Interviewer: The target is holo-[acyl-carrier-protein] synthase from Paenibacillaceae: MIIGIGTDLVEIARMRKMLAGSTAARFLERILTPQERELAEQRRGRLAEFAAGRFAAKEAIVKAIGCGIGKQIGFQDVEVLPDPLGKPVCRVAEAALERAGLNGSNHRIHISITHTDSMAAAYAIVEQL

The starting binder is this nanobody: QVQLVESGGGLVQAGGSLRLSCAASGRTSSIISMGWFRQAPGKEREFVAAISLFSTAIYYADSVKGRFTISRDNAKNTVYLQMNSLKPEDTAVYYCAASEGMPASMMSGLNLYWGQGTQVTVSS

Every structure and binding outcome here is a computational prediction, not an assay result.

With each chain numbered sequentially, binder Leu53 in CDR2 hydrogen-bonds through its backbone to target Arg14. What does L53F do to the interaction?

Designer: Nothing notable; the predicted interaction holds. Phenylalanine keeps the same backbone bond, which probably explains the tolerance. The starting sequence remains the working design.

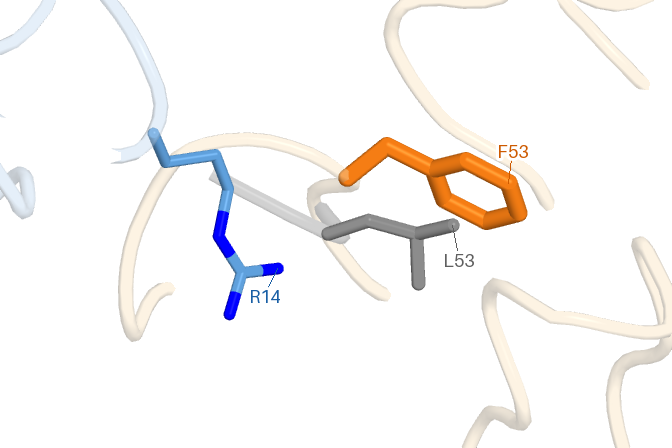
L53F beside target Arg14, with the old side chain gray, the new one orange and target residues blue. The close-ups each come from a single predicted structure, whose polar contacts are dashed; the text counts only contacts that most of the models share.

Interviewer: Binder Met106 in CDR3 grazes target Gln72 and Gly74. With M106K, is binding tightened or loosened?

Designer: Greatly loosened, by the look of the prediction. The mutant cannot be placed reliably on the target. A positive charge may be unwelcome beside this target loop, though methionine's faint contacts don't explain so large a loss.

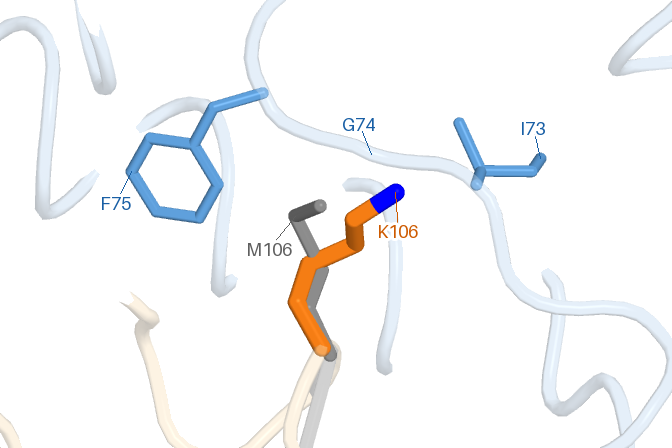
M106K laid onto the working design's pose, near target Ile73, Gly74 and Phe75.

Interviewer: Binder Ala57 in CDR2 lightly contacts target Asp8, Glu59 and Lys63. Is binding lower or higher after A57G?

Designer: Neither; it is predicted to be essentially the same. Glycine still brushes Asp8, so the methyl group seems to contribute little. Alanine stays.

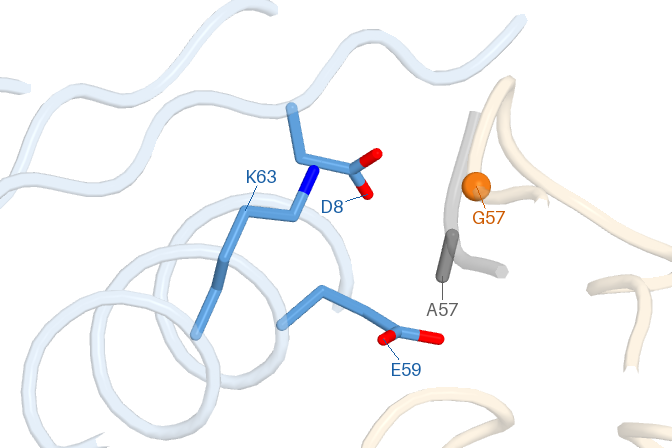
A57G with target Asp8, Glu59 and Lys63.

Interviewer: A57L puts leucine in place of that same alanine. Is this an improvement or a regression?

Designer: A large regression in predicted binding, with no dependable pose. Since glycine is tolerated, the likely problem is size: leucine may crowd the target's charged side chains and keep water from them.

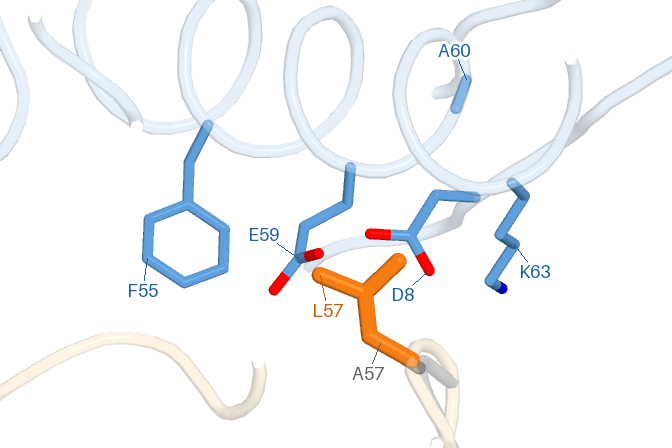
A57L laid onto the working design's pose, near target Asp8, Phe55, Glu59 and Lys63.

Interviewer: Binder Phe54 in CDR2 nestles against target Arg14, Met18, Phe27 and Phe55. Is binding preserved, improved or reduced following F54N?

Designer: Sharply reduced in the prediction, and the mutant's placement is uncertain. A small, polar asparagine presumably cannot replace an aromatic ring in that mostly hydrophobic pocket.

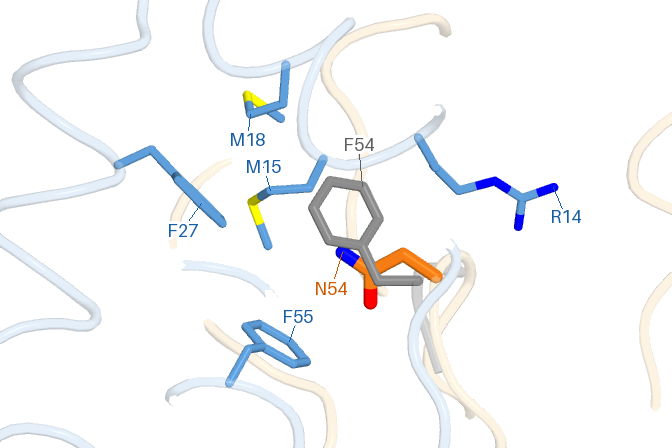
F54N laid onto the working design's pose, among target Arg14, Met18, Phe27 and Phe55.

Interviewer: Binder Ser55 in CDR2 hydrogen-bonds to target Asp8 and rests against target Phe55. Should S55G be considered a gain-of-binding mutant?

Designer: No, it is predicted to lose binding heavily, and no trustworthy pose emerges. Glycine removes the hydroxyl that suits Asp8's carboxylate and makes the backbone more flexible; either could unsettle the loop.

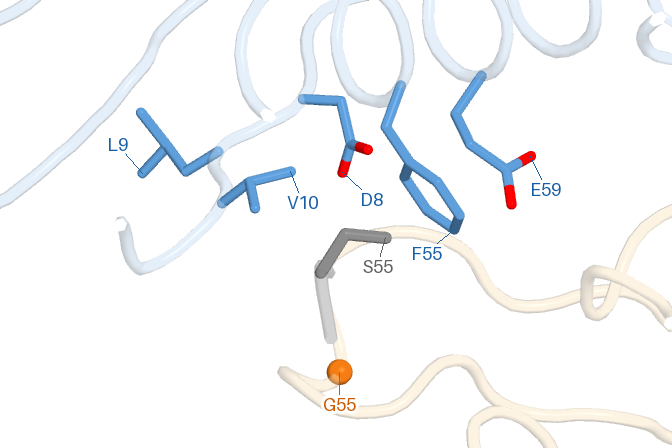
S55G laid onto the working design's pose, near target Asp8, Leu9 and Phe55.

Interviewer: Back at binder Phe54, in its pocket between the target's helices, what does F54E do to the interaction?

Designer: It loosens the predicted interaction, though less severely than asparagine. Again the pose is unresolved. Losing the ring probably hurts both mutants, and attraction to target Arg14 might partly compensate with glutamate. The working design is still the starting sequence.

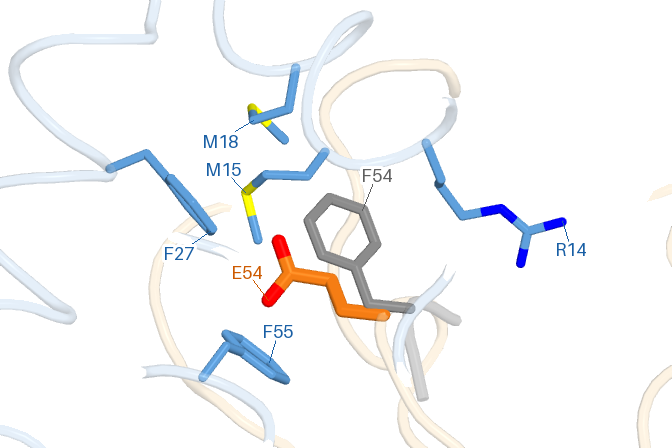
F54E laid onto the working design's pose, among target Arg14, Met18, Phe27 and Phe55.

Interviewer: Binder Ser105 in CDR3 skims target Glu59 and Val62. With S105D, is binding tightened or loosened?

Designer: Tightened, going by the prediction, so S105D joins the working design. The pose shifts, leaving aspartate in light contact with target Gln72, Ile73 and Gly74. Binder Ile32 gains packing against target Phe55, binder Thr56 hydrogen-bonds to target Leu9's backbone, and binder Ala57's backbone bonds to target Asp8.

Binder Arg72 also moves clear of the like-charged target Arg14, while binder Pro103 leaves target Phe75. The benefit probably comes from this reseating more than from aspartate's own contacts.

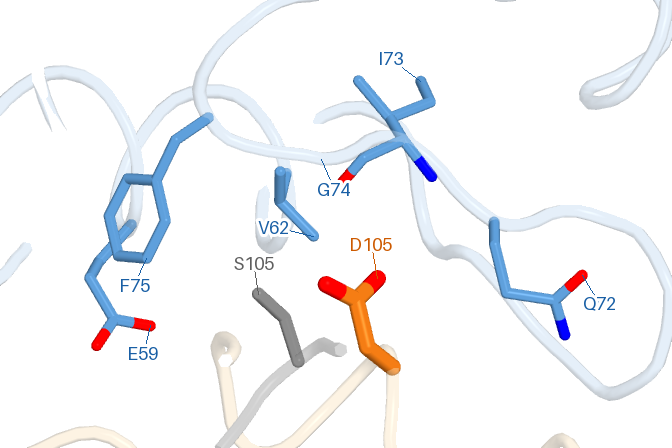
S105D with target Glu59, Val62, Gln72, Ile73 and Gly74.

Interviewer: Binder Ser29 in CDR1 only just reaches target Met18 and Thr23. Is binding lower or higher after S29D?

Designer: Higher, as computed, and S29D is carried forward. Aspartate sits against Thr23 and hydrogen-bonds to it. A carboxylate is a good acceptor, so that bond plausibly helps. Elsewhere, binder Tyr59 settles against target Cys67, while binder Met107 loses its packing with target Gly68.

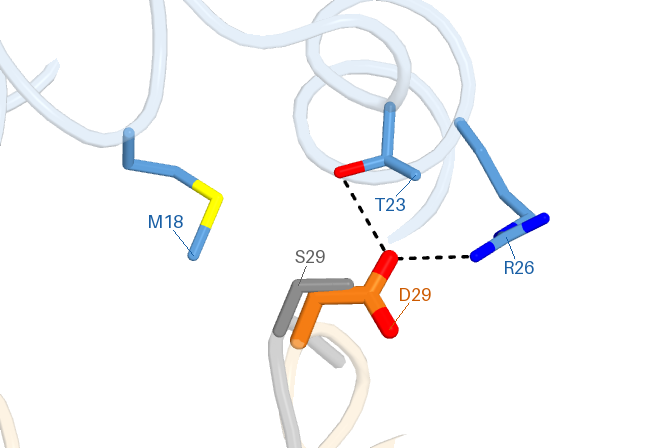
S29D with target Met18, Thr23 and Arg26.

Interviewer: Binder Thr56 in CDR2 hydrogen-bonds to target Asp8 and Leu9 through both backbone and side chain, and leans on Leu9. Is T56S an improvement or a regression?

Designer: Neither; its predicted binding is on par. Serine loses the Leu9 packing but keeps the hydrogen bonds, suggesting that the hydroxyl and backbone matter more than the methyl along this target strand. Threonine stays.

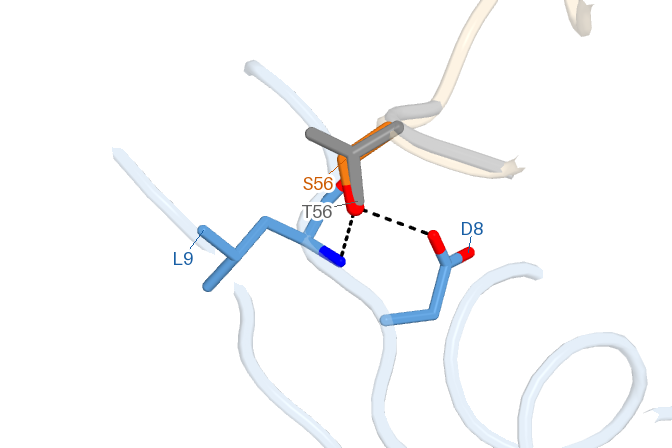
T56S with target Asp8 and Leu9.

Interviewer: Binder Tyr59 in CDR2 lies against target Cys67. Is binding preserved, improved or reduced following Y59F?

Designer: Predicted binding is greatly reduced. Phenylalanine loses the Cys67 packing and merely grazes target Lys63, although binder Ser55 gains a hydrogen bond to target Glu59. Tyrosine's hydroxyl may help position the ring, but the contacts don't fully explain the drop.

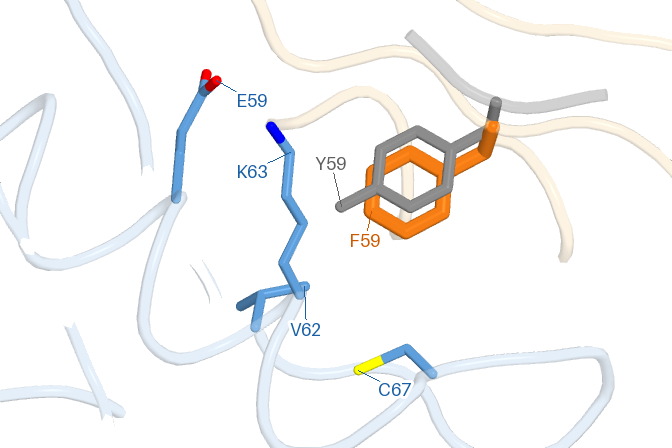
Y59F with target Glu59, Val62, Lys63 and Cys67.

Interviewer: Binder Asp105 brushes the target loop from Gln72 to Gly74. Should D105W be considered a gain-of-binding mutant?

Designer: No, it loses a great deal of predicted binding. Tryptophan presses against target Glu59 and Val62 and hydrogen-bonds to target Ile73's backbone, and new packing appears elsewhere. But the pose shifts: binder Ile32 leaves target Phe55, binder Tyr59 leaves target Cys67, and binder Thr56 loses its side-chain bond to target Leu9. The bulky ring seems to add local contacts at the expense of a better overall fit.

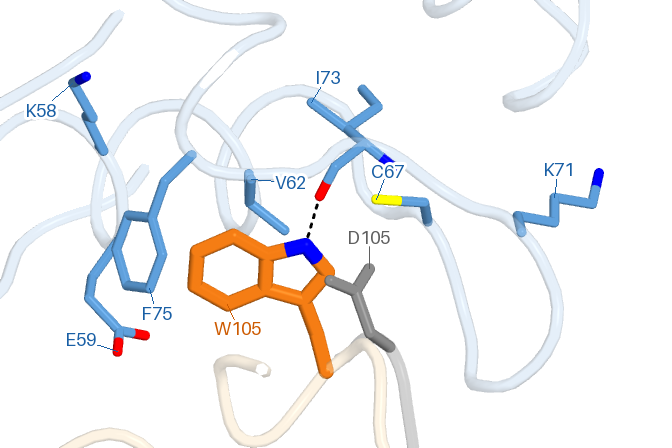
D105W with target Glu59, Val62, Cys67, Ile73 and Phe75.

Interviewer: Binder Ser30 in CDR1 makes glancing contact with target Arg30. What does S30Y do to the interaction?

Designer: Nothing notable; the modelled interaction holds. Tyrosine's contact with Arg30 is just as marginal, so this position probably lies at the rim, with room to spare. Serine stays.

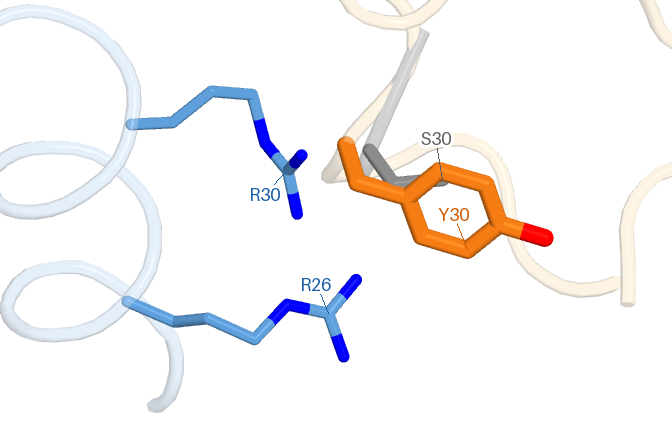
S30Y with target Arg26 and Arg30.

Interviewer: Binder Gly101 in CDR3 is just within reach of target Phe75. With G101L, is binding tightened or loosened?

Designer: Much loosened, according to the prediction. Leucine only skims target Arg30. Binder Phe54 gains contact with target Met15, but binder Ser108 loses its packing with target Gln72. Those modest changes don't explain the loss well; glycine may allow a loop shape that leucine disfavors.

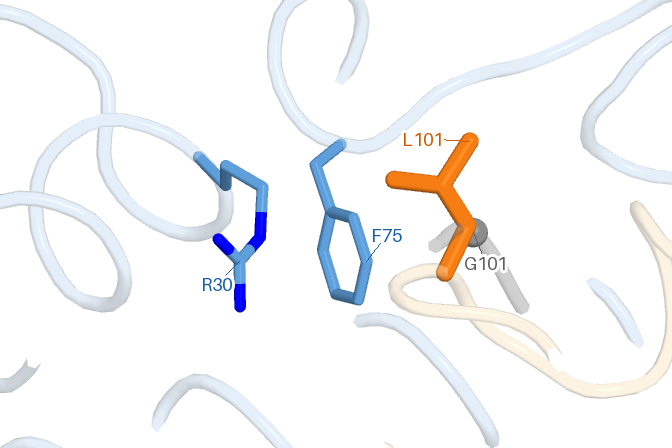
G101L with target Arg30 and Phe75.

Interviewer: Binder Ile32 in CDR1 fits against target Phe27, Arg30, Phe55 and Phe75. Is binding lower or higher after I32P?

Designer: Far lower, as predicted. The pose shifts, and proline only grazes target Met18. Binder Asp29 loses packing, and binder Thr56 and Ala57 lose hydrogen bonds to the target strand. Gains elsewhere, including a salt bridge from binder Glu100 to target Arg26, don't compensate. Proline likely fails to fill the aromatic patch and may distort CDR1.

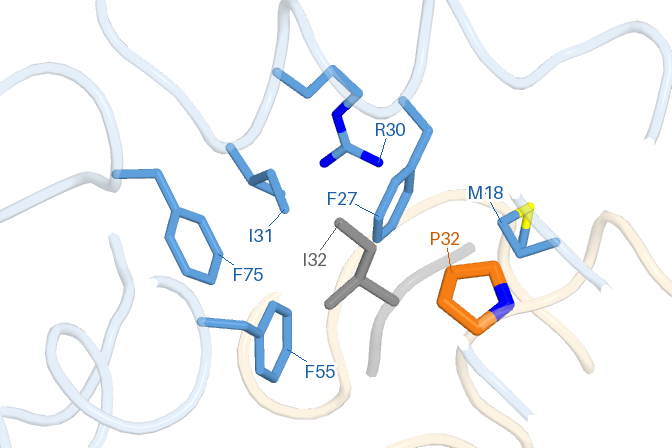
I32P with target Met18, Phe27, Arg30, Phe55 and Phe75.

Interviewer: Binder Leu53 still has its backbone bond to target Arg14. Is L53E an improvement or a regression?

Designer: A large regression in computed binding, with no reliable placement. Glutamate might look like a partner for arginine, but leucine and phenylalanine both serve better. The position seems to prefer a hydrophobic side chain, perhaps to support CDR2's shape.

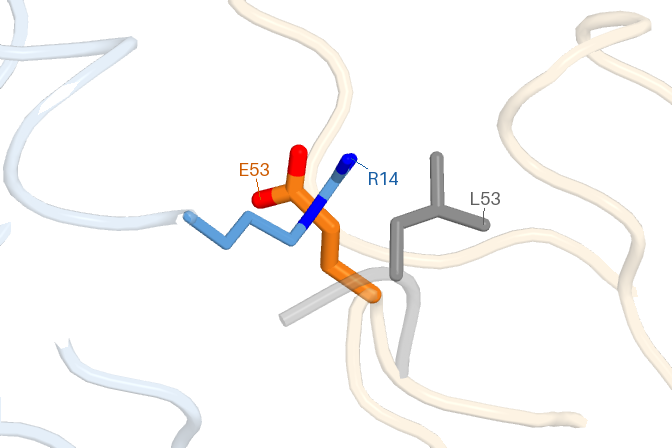
L53E laid onto the working design's pose, beside target Arg14.

Interviewer: Binder Ser108 in CDR3 rests against target Gln72. Is binding preserved, improved or reduced following S108F?

Designer: Strongly reduced in the prediction. Phenylalanine contacts both Gly68 and Gln72 of the target, but binder Tyr59 loses its hold on target Cys67. The ring may be too bulky to sit beside this target loop without disturbing nearby packing.

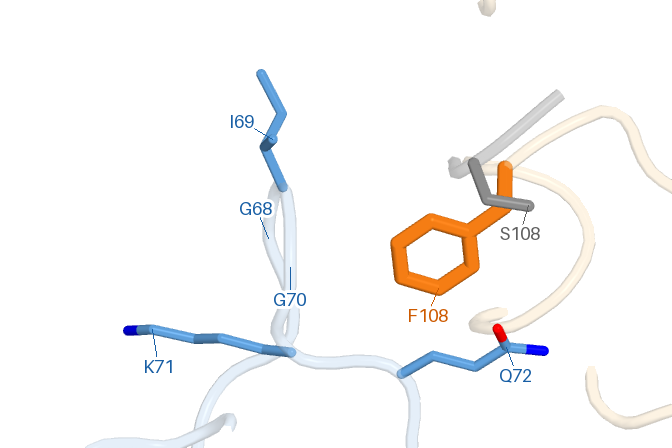
S108F with target residues Gly68 through Gln72.

Interviewer: Binder Pro103 in CDR3 now sits against target Glu59. Should P103A be considered a gain-of-binding mutant?

Designer: Yes, it is predicted to gain binding, and P103A enters the working design. Alanine only brushes Glu59, and binder Met102 loses packing with target Gly74, so the contacts don't explain the gain. Removing proline's backbone constraint might let CDR3 settle with less strain.

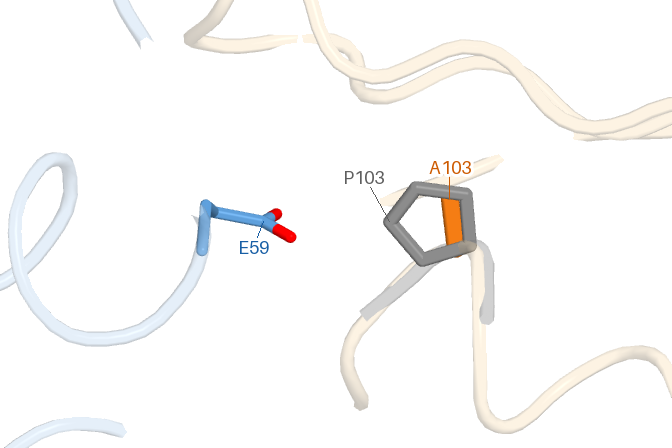
P103A beside target Glu59.

Interviewer: Which design comes out best overall?

Designer: The one carrying S29D, P103A and S105D. Its predicted binding is far better than the starting design's, and its interface is modelled with confidence.

Its sequence is: QVQLVESGGGLVQAGGSLRLSCAASGRTDSIISMGWFRQAPGKEREFVAAISLFSTAIYYADSVKGRFTISRDNAKNTVYLQMNSLKPEDTAVYYCAASEGMAADMMSGLNLYWGQGTQVTVSS

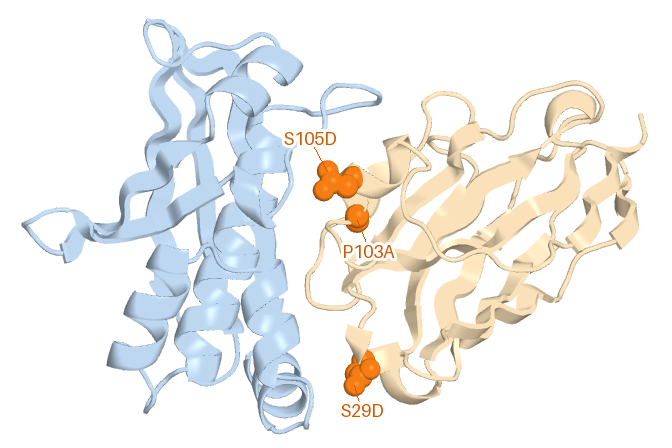
The whole final complex, with the target pale blue, the binder pale orange and side chains that differ from the start as orange spheres.

Interviewer: What does this target want from a binder?

Designer: The predictions favor hydrophobic anchors beside a hydrogen-bonded edge. An aromatic ring at binder position 54 and a branched aliphatic side chain at 32 cover the patch around target Phe27 and Phe55. Small hydroxyl-bearing residues at binder 55 and 56 engage the target strand at Asp8 and Leu9. Around this core, the favored binder has a hydrophobic residue at 53, tyrosine at 59, aspartate at 29 and 105, and alanine at 103.

In the final model, binder Glu100 also forms a salt bridge with target Arg30, and binder Met102 lies against target Lys58, Glu59, Val62 and Phe75, though no mutant tests either position.

The predictions disfavor bulk at binder positions 57, 101, 105 and 108, polar replacements at 54, glutamate at 53, lysine at 106, proline at 32 and glycine at 55. Extra local contact appears to be a poor trade when it disturbs the rest of the interface.